# Reading a minibinder interface on an ArsR family regulator

A phenylalanine on one of the target's helices sits among leucine, methionine and other aromatic side chains, forming an oily surface for a binder to cover. The target is an ArsR family transcriptional regulator from Oryzomicrobium, possibly just one domain of it, and the binder is a helical protein of 65 residues.

Target sequence: MGGALQNTSPALGATGFNDAEIERTARVFQAIAHPLRLSIVCVLAEGEACVQDILASLRQCGVHTSQPNISQHLAMLYDRGILASRKEANRVIYGVRDTRLLDFMGLMRDVYCP

Starting binder: MSKKKEKKIRRALRRFAEILEKIVEKYVHSEEAEEKFREFKKLLDEGADPKEVFDALWKFIMALS

Predicted structure:
Amino acid sequence: MGGALQNTSPALGATGFNDAEIERTARVFQAIAHPLRLSIVCVLAEGEACVQDILASLRQCGVHTSQPNISQHLAMLYDRGILASRKEANRVIYGVRDTRLLDFMGLMRDVYCP
Amino acid sequence: MSKKKEKKIRRALRRFAEILEKIVEKYVHSEEAEEKFREFKKLLDEGADPKEVFDALWKFIMALS
């Protein structure tokens, strides 16, 4: 099985998507196929935020959860490379790292929030 | 929604549909997920309201979990 993949190297410049890109994109969409993770990404698509800001934004939209639960999902998204983080004073600031996901979230906002 | 904005949204949905089709062909073996993708593509091709098309897209995405 592995040898067949080596023997079938893609042609130069033949397609717009290679196998690794397709697989990575599938995993990104699978990661946001969860109501709370989607809601978190929706908040972060509008701008970077810390856990407390995310929780406040979700509560304003009627999504009721806990800070530990949000932190758990943030860690998962960070570990998968979907989010980036930086330390600012005593807080961790999260933002969406994956630019394709940012484009998708922008499209969603344009559709639902005209 | 302006006609100009709607046209831009449909163009973006078709771009996403291109890579999603490859994902379905290569990595999706769930009959449910395949059915959801077909419904999304049908609505997109028919020119359904962008909100309706995006709702169908979300049903497909949730089937990937």

That phenylalanine is the target's Phe104, and the binder meets the surface around it with helices 1 and 3. Every structure and every effect on binding here is a computational prediction, not a measurement. Each variant carries one mutation in the binder and is compared with the reference, the best design up to that point.

## 1. Position 22, threonine

What does threonine in place of Lys22 do to recognition of the target? Predicted recognition suffers. On helix 1, the lysine rests against the target's Ile22, while threonine touches both Ile22 and Phe17. The added contact does not explain the decline; losing a positive charge near acidic target residues may. Lysine stays.

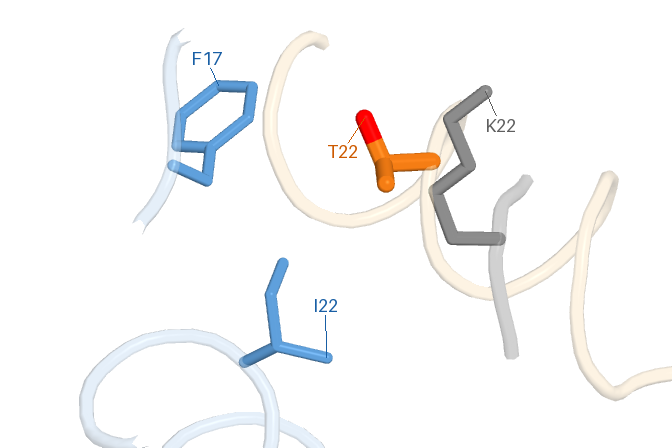
Threonine in place of Lys22 beside target Phe17 and Ile22, with the old side chain gray, the new one orange and target residues blue. Dashes in these pictures mark polar contacts in a single prediction; the text follows the consensus of the predictions, so the two can differ.

## 2. Position 19, aspartate

Does aspartate in place of Ile19 make a better binder? No, a far worse one is predicted. The helix 1 isoleucine lies against the target's Phe17, Glu21 and Thr25, whereas the variant cannot be placed with confidence. A negative charge probably sits badly between an aromatic ring and a glutamate.

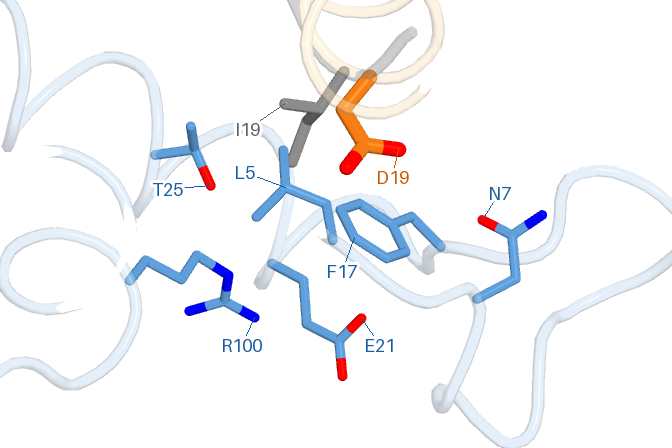
Aspartate in place of Ile19, with target residues including Phe17, Glu21 and Thr25.

## 3. Position 55, phenylalanine

How would binding shift with phenylalanine in place of Asp55? It is expected to weaken sharply. From helix 3, Asp55 hydrogen-bonds to the target's Tyr112 through both backbone and side chain. The variant has no reliable pose, perhaps because a phenyl ring cannot replace the carboxylate as a hydrogen-bond partner.

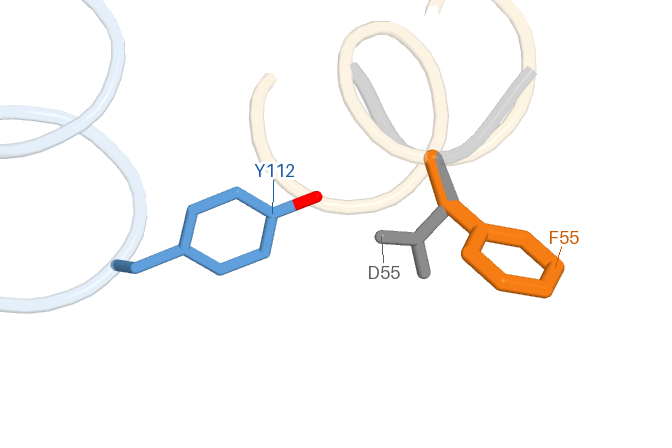
Phenylalanine in place of Asp55 near target Tyr112, with the variant laid onto the earlier design's pose.

## 4. Position 51, valine

With valine in place of Lys51, do we lose affinity? No, we are predicted to gain it. The lysine on helix 3 touches only the target's Val111, while valine reaches Tyr112 as well. A compact, uncharged side chain seems to suit these hydrophobic neighbours. This variant becomes the reference.

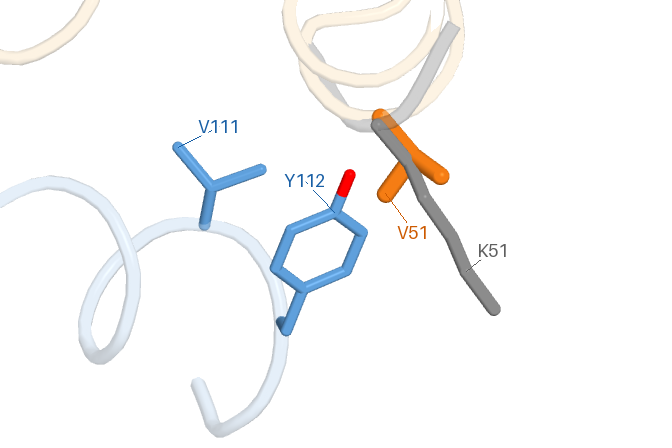
Valine in place of Lys51, with target Val111 and Tyr112.

## 5. Position 55, proline

Is proline in place of Asp55 a gain, a loss or a wash? It is a large computed loss. Aspartate's hydrogen bonds to the target's Tyr112 give way to an uncertain pose. Like phenylalanine, proline lacks a polar side chain, and it may also distort helix 3. Aspartate stays.

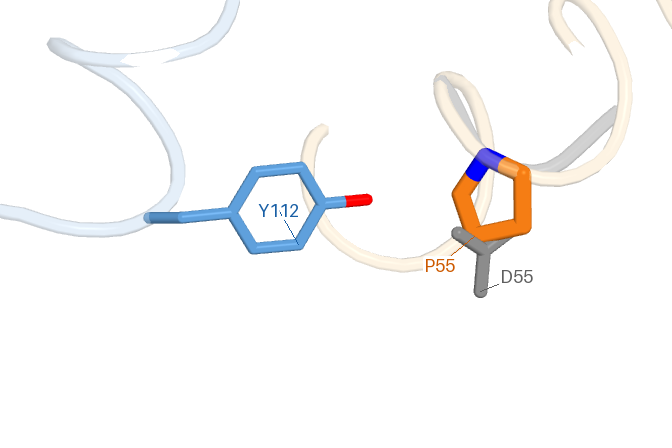
Proline in place of Asp55, with target Tyr112.

## 6. Position 62, phenylalanine

How does phenylalanine in place of Met62 affect recognition? Modelled recognition improves. Near the end of helix 3, methionine touches only the target's Ala33; the ring adds His34, Pro35 and Leu38. Elsewhere, the binder's Pro50 meets target Val111. The broad ring likely covers surface that methionine leaves open, and the new reference carries it along with Val51.

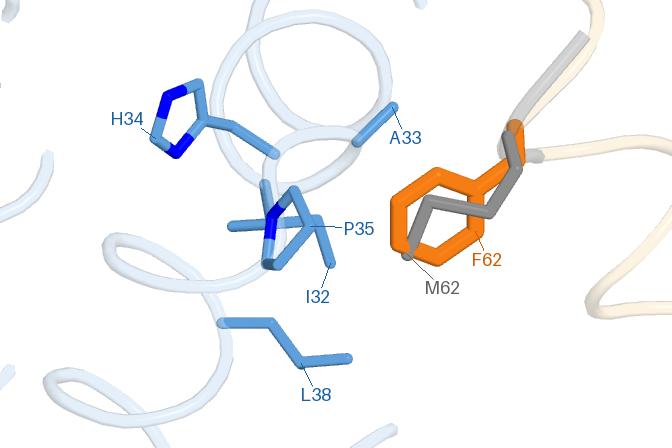
Phenylalanine in place of Met62, with target Ile32, Ala33, His34, Pro35 and Leu38.

## 7. Position 59, alanine

Is the binder better with alanine in place of Lys59? No, it is predicted to be about the same. Neither side chain keeps a steady hold on the target from this helix 3 position, so there is probably little to lose. The reference stands.

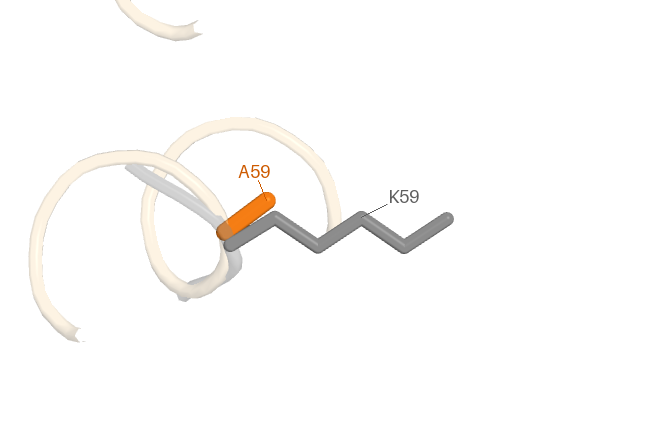
Alanine in place of Lys59, with no target residue close enough to draw.

## 8. Position 20, phenylalanine

Which way would binding move with phenylalanine in place of Leu20? It is expected to strengthen. Leucine on helix 1 contacts the target's Phe29, while phenylalanine spans Phe29 and Phe104. The binder's Phe16, Glu18 and Ile19 lose touch with target Phe29, Phe17 and Ile22 respectively, but joining two aromatic rings apparently outweighs that. Phe20 joins Val51 and Phe62 in the reference.

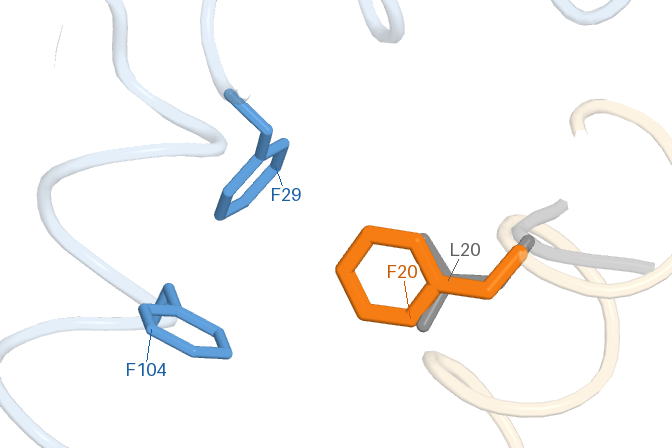
Phenylalanine in place of Leu20, with target Phe29 and Phe104.

## 9. Position 23, proline

Does proline in place of Ile23 cost affinity? Yes, predicted affinity falls steeply. Isoleucine covers the target's Ile22, Thr25 and Ala26, and proline keeps only Ile22. The binder's Phe16 also leaves target Arg100, Asp103 and Leu107 for Phe29. New contacts, including a salt bridge from binder Lys5 to target Asp110, do not compensate. Proline probably both underfills the spot and disturbs helix 1.

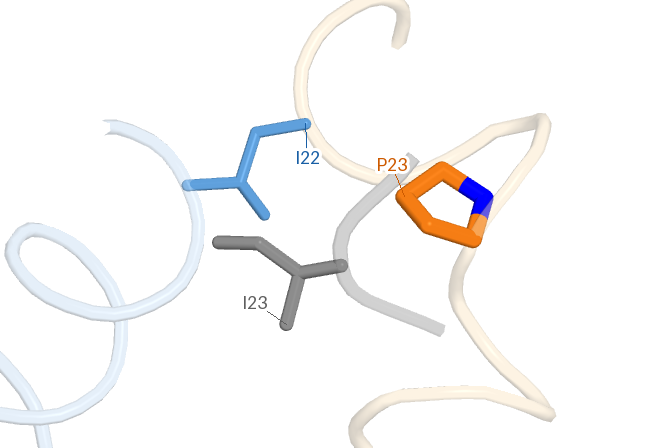
Proline in place of Ile23 beside target Ile22, with the old binder laid onto the new pose.

## 10. Position 12, glutamate

Gain, loss or wash for glutamate in place of Ala12? The prediction is a wash. Both residues touch the target's Leu107 from helix 1. Glutamate may lay its carbon stem there and leave its charge in water. Alanine stays.

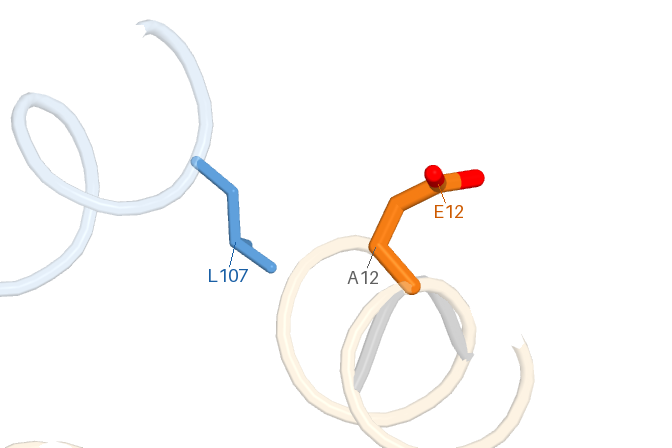
Glutamate in place of Ala12, with target Leu107.

## 11. Position 57, valine

What happens to recognition with valine in place of Leu57? Computed recognition looks essentially the same. Either side chain reaches the target's Phe104 from helix 3. Nearby contacts reshuffle, with the binder's Phe20 losing Phe104 and its Ile61 gaining target Ala33, and the changes seem to balance. Leucine stays.

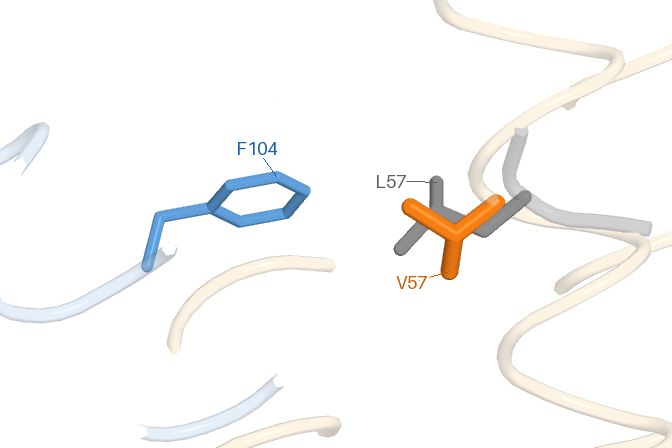
Valine in place of Leu57, with target Phe104.

## 12. Position 9, leucine

Does leucine in place of Ile9 improve the binder? No real difference is predicted. Both isomers sit on helix 1 against the target's Leu107, Asp110 and Val111, suggesting that this spot accepts either branching pattern. Isoleucine stays.

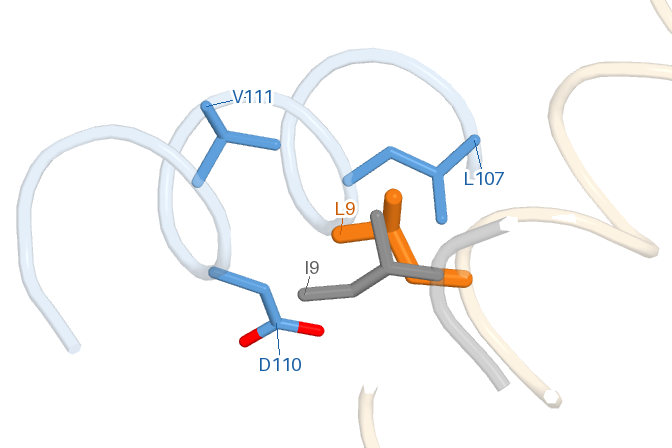
Leucine in place of Ile9, with target Leu107, Asp110 and Val111.

## 13. Position 5, glutamine

How would binding respond to glutamine in place of Lys5? It is not expected to shift. Early in helix 1, lysine leans on the target's Asp110, which glutamine only grazes. Their starting salt bridge is already absent from the reference, which may be why removing the charge matters little. Lysine stays.

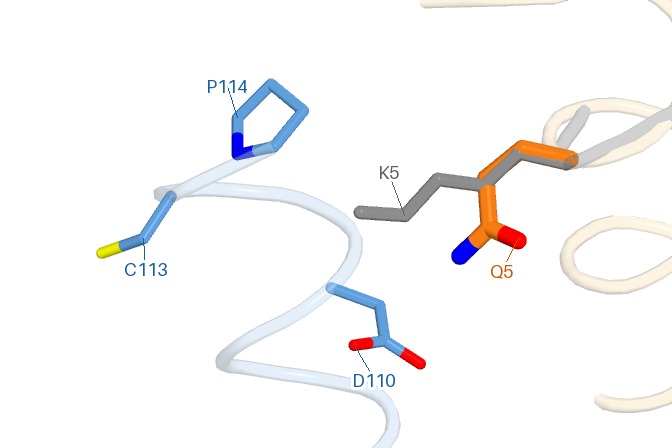
Glutamine in place of Lys5, with target Asp110, Cys113 and Pro114.

## 14. Position 23, phenylalanine

If we put phenylalanine in place of Ile23, do we lose affinity? Yes, modelled affinity falls, though less than with proline. The ring keeps the target's Ile22 and Ala26 but misses Thr25, and the binder's Phe20 loses target Phe104. Both replacements give up Thr25, so isoleucine's shape appears to fit best here, and it stays.

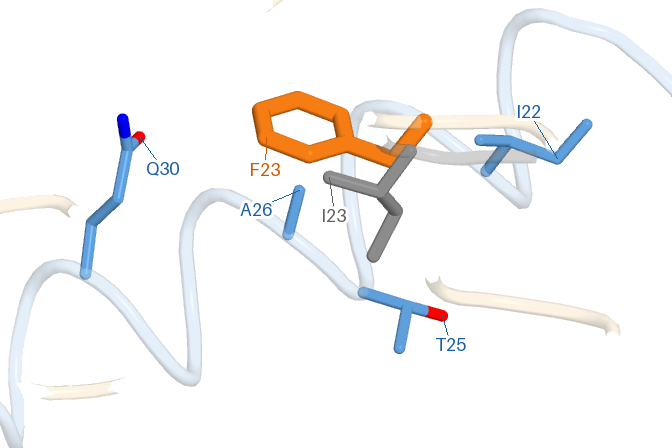
Phenylalanine in place of Ile23, with target Ile22, Thr25, Ala26 and Gln30.

## 15. Position 22, arginine

Is arginine in place of Lys22 a gain or a loss? It computes as a wash. Arginine keeps lysine's contact with the target's Ile22, adds Phe17 and hydrogen-bonds to that residue's backbone, without evident benefit. Set beside threonine, this suggests that length or positive charge matters more here than added contacts. Lysine stays.

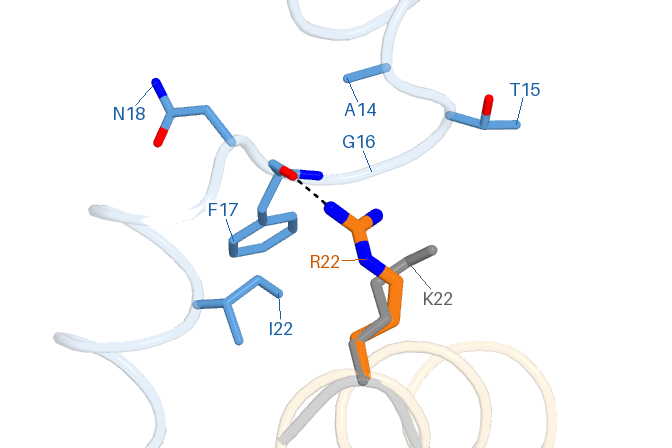
Arginine in place of Lys22, with target residues including Phe17 and Ile22.

## 16. Position 65, threonine

Would threonine in place of Ser65 alter recognition? Predicted recognition hardly changes. The terminal serine rests on the target's Ala33, which threonine merely brushes, while the binder's Leu64 picks up target Gln30. This loop end probably contributes little, and serine stays.

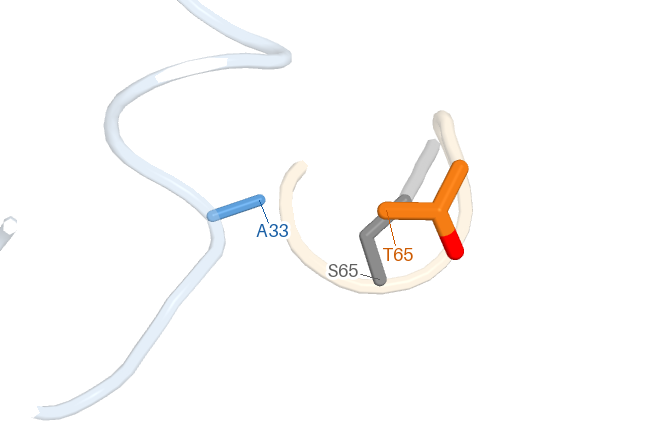
Threonine in place of Ser65, with target Ala33.

## 17. Position 5, histidine

Do we get a better binder with histidine in place of Lys5? No, the prediction is much the same. Histidine touches the target's Asp110 as lysine does. As with glutamine, a full positive charge seems dispensable. The reference is unchanged.

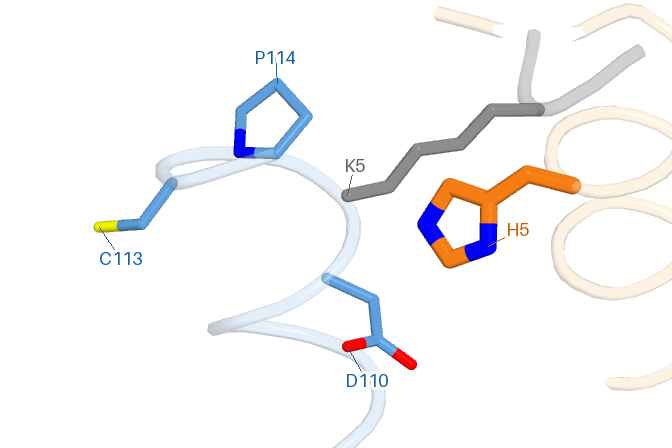
Histidine in place of Lys5, with target Asp110, Cys113 and Pro114.

## 18. Position 27, histidine

How would binding change with histidine in place of Tyr27? It is expected to hold steady. The helix 1 tyrosine hydrogen-bonds to the backbone of the target's Asp19 and lies against Ile22 and Glu23; histidine touches Ala26 instead. The contacts do not show why that trade costs so little. Tyrosine stays.

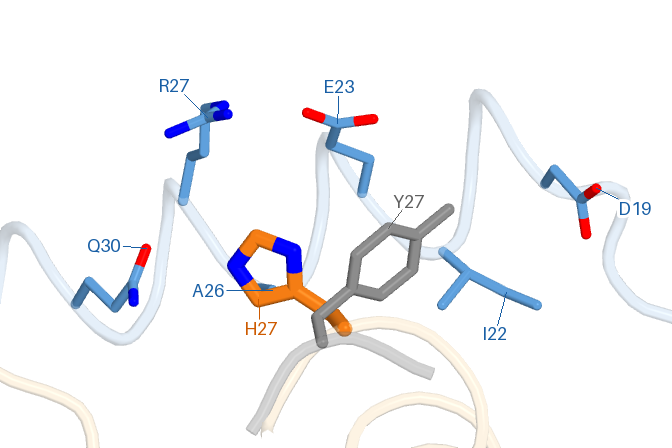
Histidine in place of Tyr27, with target residues including Asp19, Ile22, Glu23 and Ala26.

## What this target wants

The best design is variant 8, carrying Phe20, Val51 and Phe62. It is predicted to bind far better than the start, with a confidently modelled interface.

Final binder: MSKKKEKKIRRALRRFAEIFEKIVEKYVHSEEAEEKFREFKKLLDEGADPVEVFDALWKFIFALS

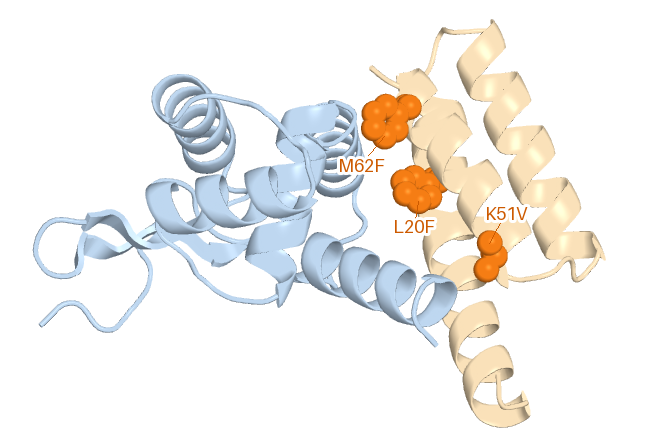
The final complex, with the target pale blue, the binder pale orange and side chains that differ from the start as orange spheres.

The predictions favor broad hydrophobic coverage. The binder's Phe16, Phe54, Trp58 and Ile61, none of them varied here, surround target Phe104. That coverage extends with phenylalanine at binder position 20 against target Phe29 and Phe104, phenylalanine at 62 against Ala33, His34 and Leu38, and valine at 51 against Val111 and Tyr112.

They also favor keeping the binder's isoleucines at 19 and 23, a long basic side chain at 22, and Asp55 to hydrogen-bond with target Tyr112. Binder positions 5, 9, 12, 27, 57, 59 and 65 tolerate the replacements tried. The choices to avoid, by these predictions, are aspartate at 19, threonine at 22, and proline or phenylalanine at either 23 or 55.